Side-chain replacements in a nanobody against a Schistosoma ADF-H domain-containing protein

Sequence of the target, an ADF-H domain-containing protein from Schistosoma: MDSGIRCQQSCIEAFEALKIHKHQRYLLFRICNKKEIEFLAGGDRKKNYDDLKNELIKAAMEGDGRYAVYDYETEGQAATLIFILWVPSSLDPKVKLLYAASKEAFKAKLDGVKHEVQINDVDEIDEQEIYRKVHKLS

Sequence of the starting nanobody, numbered sequentially along the chain: QVQLQESGGGLVQPGGSLRLSCAASGDVSRIDVEGWYRQSPGKQRELVATILSNGSTVHVYSVKGRFTISRENAKNAWYLQMNSLKPEDTGVYYCHALLRGSRGSWGQGTQVTVSS

All structures and binding effects described here come from computation, not from measurement.

(1) With R103G in place, predicted binding is much weaker than for the starting design, the first baseline. The binder's R103, in CDR3, lies at the edge of contact with target D121, D123, E124 and E129, and the glycine variant cannot be placed reliably on the target. Arginine's positive charge probably complements this acidic cluster even without close contact, whereas glycine offers no charge and may loosen the loop.

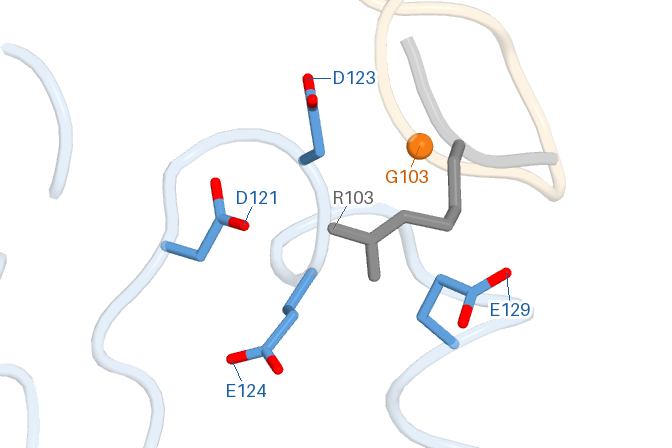
R103G laid onto the earlier pose near target D121, D123, E124 and E129, with the old side chain gray, the new one orange and target residues blue. These views use one predicted model apiece and draw its polar contacts as dashes; the text follows the consensus of the predictions, so the two can differ.

(2) Under S102Y, the computed affinity of the binder hardly moves. The CDR3 serine only grazes target D126 and E129, and tyrosine does the same. The position appears to have room for a large ring but little for it to grip, and the baseline is unchanged.

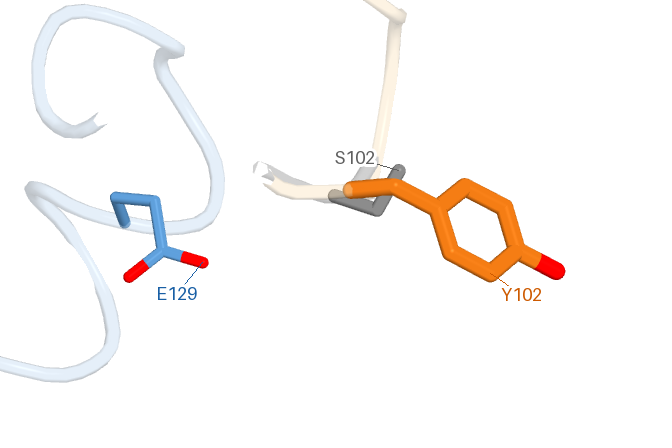
S102Y with target E129.

(3) Relative to the baseline, the CDR3 replacements L98V, L99I and R100L together lower predicted affinity sharply. In the baseline, the binder's L98 rests against target K53 and I125, L99 brushes D126, and R100 forms a salt bridge with D50 while lying near the like-charged K53. The variant has no dependable binding pose. Shortening L98 and removing the salt bridge are both plausible costs, but their effects cannot be separated.

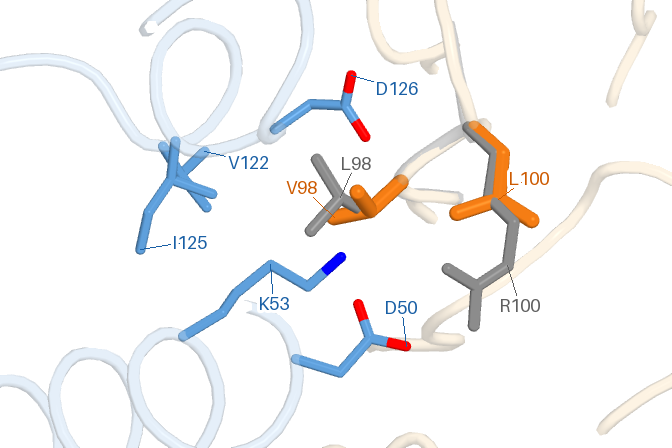
L98V and R100L laid onto the earlier pose, with target D50, K53, V122, I125 and D126.

(4) Versus the baseline, a design with H59R, L98W and G101A is predicted to bind far worse. The binder's H59, in CDR2, has only marginal contact with target M61, whereas in CDR3 L98 lies against K53 and I125 and the G101 backbone hydrogen-bonds to D126. With all these side chains enlarged, the model finds no convincing complex. Crowding in CDR3 is a possible cause, although no single replacement can be blamed.

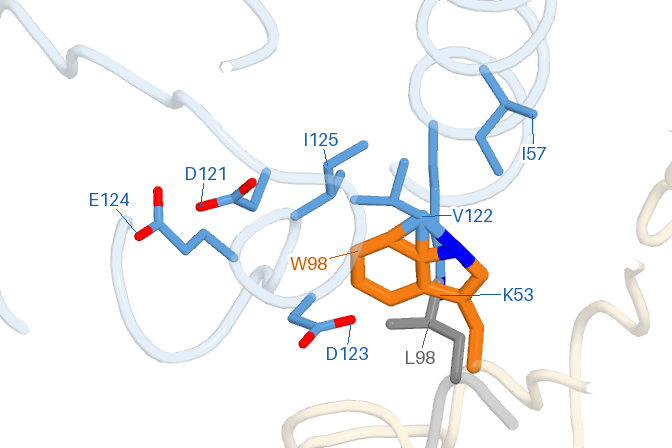
L98W among target K53, I57, V122, D123 and I125.

(5) The L98F variant, set against the baseline, is a much weaker binder in the prediction. Leucine at this CDR3 position meets target I125 and K53, whose long side chain offers a nonpolar stem, while the phenylalanine variant has no well-defined pose. Both binder residues are hydrophobic, which suggests that the site selects for shape and that a flat, rigid ring fits it poorly.

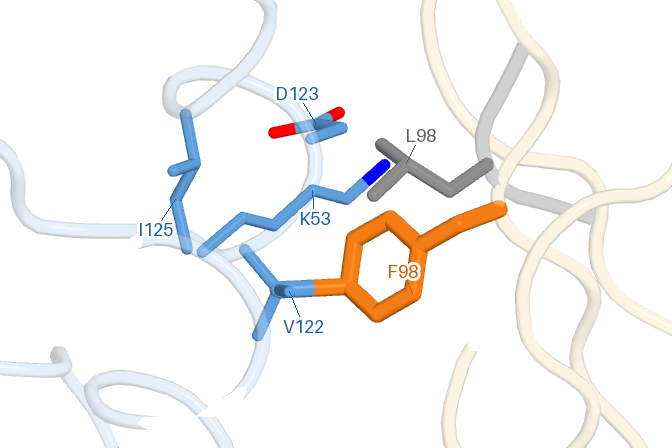
L98F with target K53, V122, D123 and I125.

(6) With S102R in place, modelled binding is stronger than for the baseline. The binder's serine sits at the margin of target D126 and E129, and the arginine only skims D126, so no new bond explains the gain. Longer-range attraction to the acidic surface facing CDR3 is a reasonable inference, consistent with the uncharged tyrosine making no difference. This design becomes the baseline.

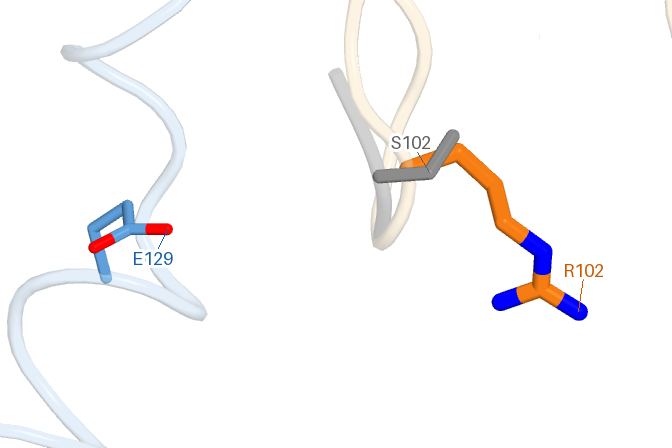
S102R with target E129.

(7) Under V58P, predicted affinity falls steeply. The binder's V58, in CDR2, makes a hydrophobic contact with target M61, and the proline variant cannot be positioned with confidence. Proline is also small and nonpolar, but it restricts the backbone and lacks an amide hydrogen, which this particular sequence may accommodate poorly. The baseline keeps its valine.

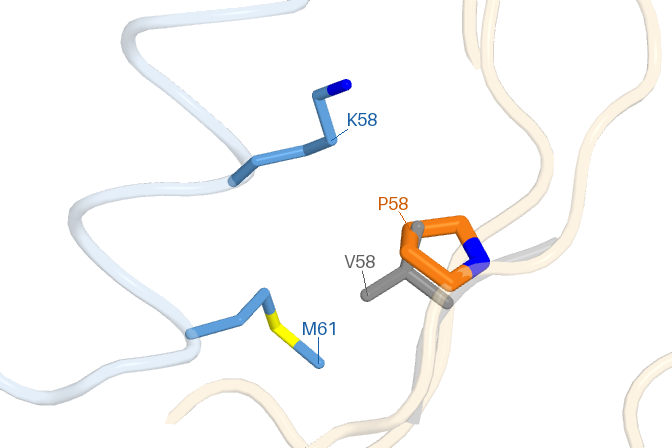
V58P laid onto the earlier pose, with target K58 and M61.

(8) Compared with the baseline, S53R, V58I and L98V jointly cause a large drop in computed affinity. In CDR2, the binder's S53 hydrogen-bonds to target N54 through both backbone and side chain, and V58 leans on M61; in CDR3, L98 meets K53 and I125. No reliable pose remains. Arginine would struggle to reproduce serine's short hydrogen bond on a helix bearing several lysines, but the accompanying replacements may matter as much.

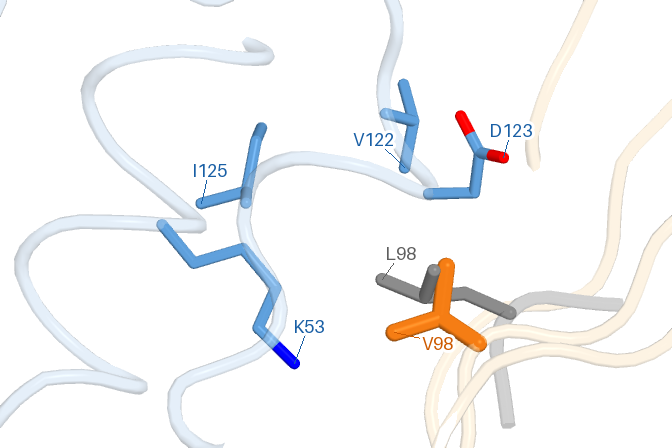
L98V with target K53, V122, D123 and I125.

(9) Versus the baseline, L98W alone is predicted to bind far worse. The binder's leucine fits against target K53 and I125, whereas the tryptophan variant yields no trustworthy complex. This replacement could thus account for the loss in design 4 by itself. Together with L98F, it suggests a space matched to leucine, where added hydrophobic bulk is a liability.

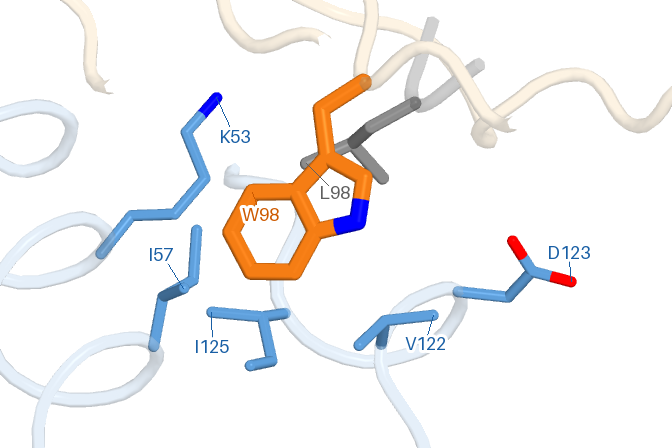
L98W with target K53, I57, V122, D123 and I125.

(10) The variant carrying L52V, R102Y and G104I is modelled as a much weaker binder than the baseline. The binder's L52, in CDR2, lies across target N54, I57 and K58, while R102 and G104 in CDR3 lightly touch D126 and D123, respectively. The variant's placement is uncertain. It shortens a well-packed side chain, gives up the charge added in design 6 and puts bulk beside the acidic loop, any of which could contribute.

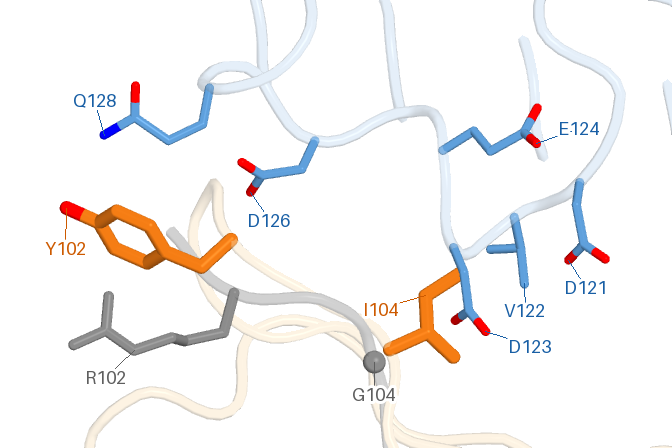
R102Y and G104I laid onto the earlier pose, with target D121, D123, E124, D126 and Q128.

(11) With V58R in place, predicted binding is far weaker than for the baseline. The binder's valine supplies a compact nonpolar partner for target M61, and with arginine the complex is no longer well defined. A long, positively charged side chain is probably ill suited to a site next to a methionine and close to the target's K58.

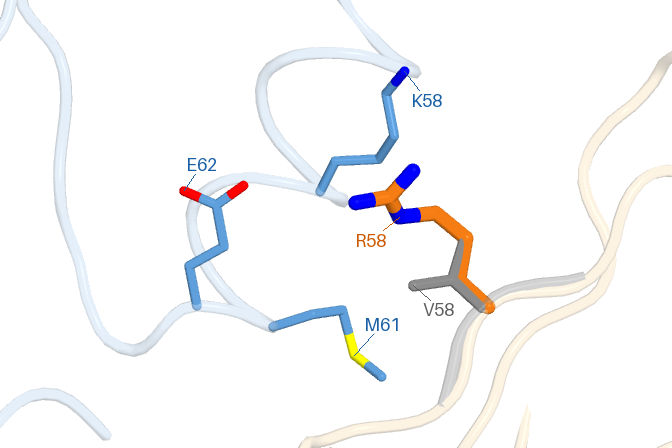
V58R laid onto the earlier pose, with target K58, M61 and E62.

(12) Under the combination of E34M, N54D and V58P, computed affinity moves sharply downward. The binder's E34, in CDR1, has no persistent contact with the target; its N54, in CDR2, just reaches the target's own N54; and V58 rests on M61. No credible pose emerges. Since V58P alone has a similar effect on this baseline, the result says little about the other replacements.

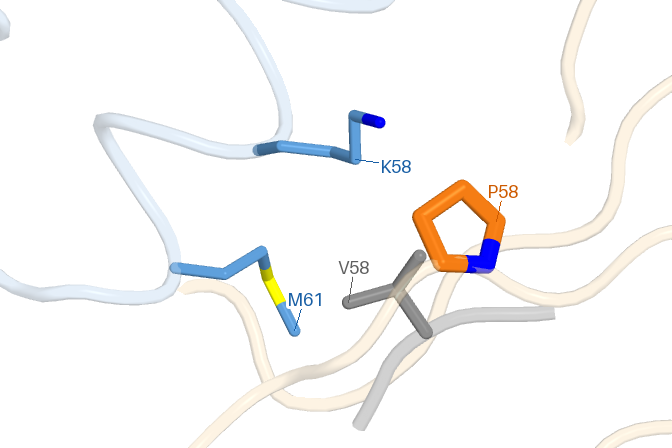
V58P laid onto the earlier pose, with target K58 and M61.

(13) Relative to the baseline, G101L lowers predicted affinity. Like the glycine, the CDR3 leucine hydrogen-bonds through its backbone to target D126. It also adds contact with Q128, and the binder's R103 gains a salt bridge with E124. These contacts do not explain the decline; the loop may prefer a backbone shape that glycine adopts more easily. The replacement is not kept.

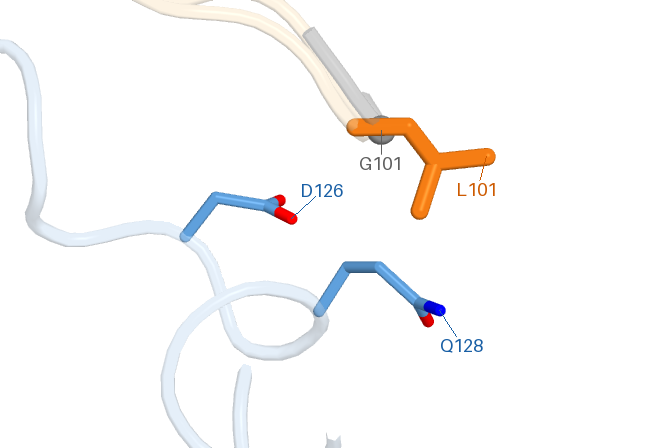
G101L with target D126 and Q128.

(14) Versus the baseline, E34M alone is predicted to bind far worse. The binder's E34 makes no lasting contact with the target, yet the methionine variant lacks a reliable pose. The interface offers no explanation, although the glutamate may help to organize the binder's own surface or loops.

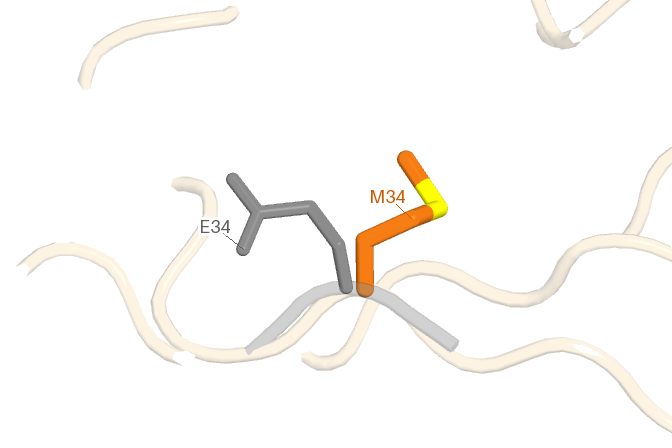
E34M laid onto the earlier pose, with no target residue close enough to be drawn.

(15) The S56D variant, set against the baseline, is a stronger binder in the prediction. Neither serine nor aspartate at this CDR2 position is in sustained contact with the target, but in CDR3 the binder's R103 gains a salt bridge with target E124. That bridge also appears with G101L, so it does not guarantee improvement. The effect is presumably indirect, perhaps through attraction to the lysines on the helix facing CDR2. S56D joins S102R in the baseline.

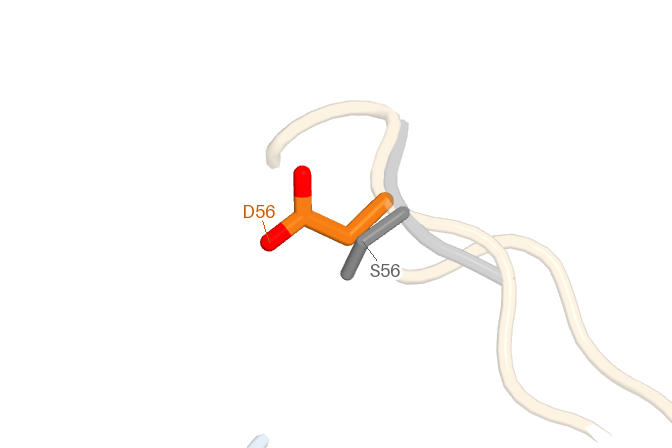
S56D, with no target residue close enough to be drawn.

(16) With R103G introduced into this baseline, modelled binding is much weaker. The binder's R103 now forms salt bridges with target D121 and E124, and glycine holds no contact in their place. The pose shifts, and further contacts disappear: binder V58 with target K58, V60 with M61, and H96 with V122. In agreement with design 1, the arginine appears to anchor CDR3 and thereby to orient the whole nanobody.

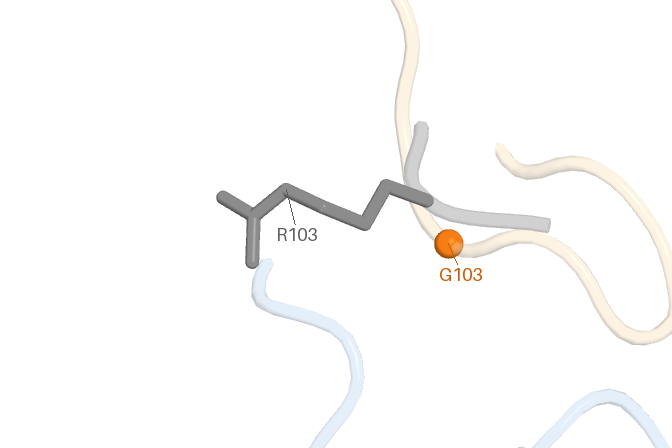
R103G with the old binder laid onto the new pose and no target residue close enough to be drawn.

(17) Under D32T, N54D and V58P together, predicted affinity moves upward. In CDR1, the binder's D32 forms a salt bridge with target K53 but lies near the like-charged D50; threonine sheds both interactions and only brushes K53. Binder D54, like the asparagine, grazes target N54, and P58 keeps valine's contact with M61 but not with K58. Elsewhere, binder G104 gains a backbone-to-backbone hydrogen bond with target D123, and R100 no longer lies close to K53. Relief of charge repulsion may contribute, although no replacement can be credited alone. Proline's presence here, in contrast to designs 7 and 12, suggests that its effect depends on the surrounding sequence. All three replacements are retained.

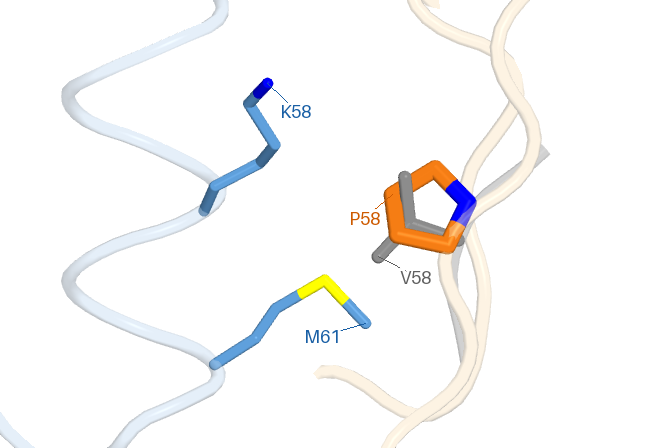
V58P with target K58 and M61.

Design 17 is the best overall. It carries D32T, N54D, S56D, V58P and S102R, has a confidently modelled interface, and is predicted to bind far better than the starting nanobody.

Final sequence: QVQLQESGGGLVQPGGSLRLSCAASGDVSRITVEGWYRQSPGKQRELVATILSDGDTPHVYSVKGRFTISRENAKNAWYLQMNSLKPEDTGVYYCHALLRGRRGSWGQGTQVTVSS

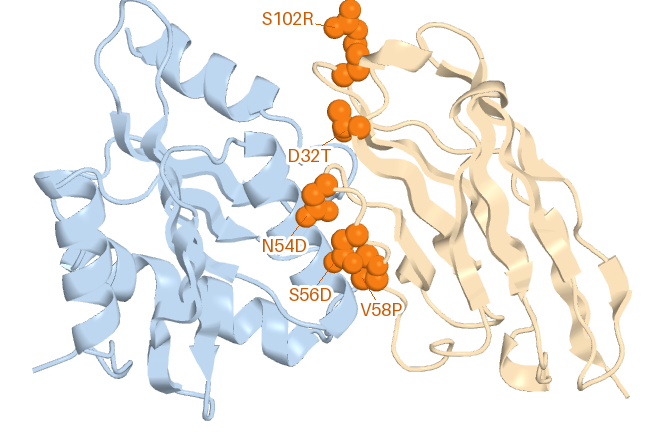
The whole final complex, with the target pale blue, the binder pale orange and side chains that differ from the start as orange spheres.

The predictions favor a binder that engages two regions of this target. On the helical face, compact nonpolar side chains supply the packing: binder V33 against target I57, L52 against N54, I57 and K58, and L47 and P58 against M61. A small polar residue, S53, hydrogen-bonds to target N54. Position 58 accepts valine, or proline in a suitable background, while arginine is disfavored.

Along the acidic stretch from target D121 to D126, the predictions favor positive charge and hydrogen bonding around a closely fitted hydrophobic contact. Binder R103 pairs with D121 and E124, and arginine is also preferred at the peripheral position 102. Binder H96, W106 and the G104 backbone hydrogen-bond to target D123, and the G101 backbone to D126. H96 also lies against target V122, and L98 against V122 and I125.

The changes to avoid, on these predictions, are removal of R103, aromatic rings at binder position 98, leucine in place of G101 and methionine in place of E34. Residues without direct contacts deserve attention too, since the models favor acidic side chains at both 34 and 56.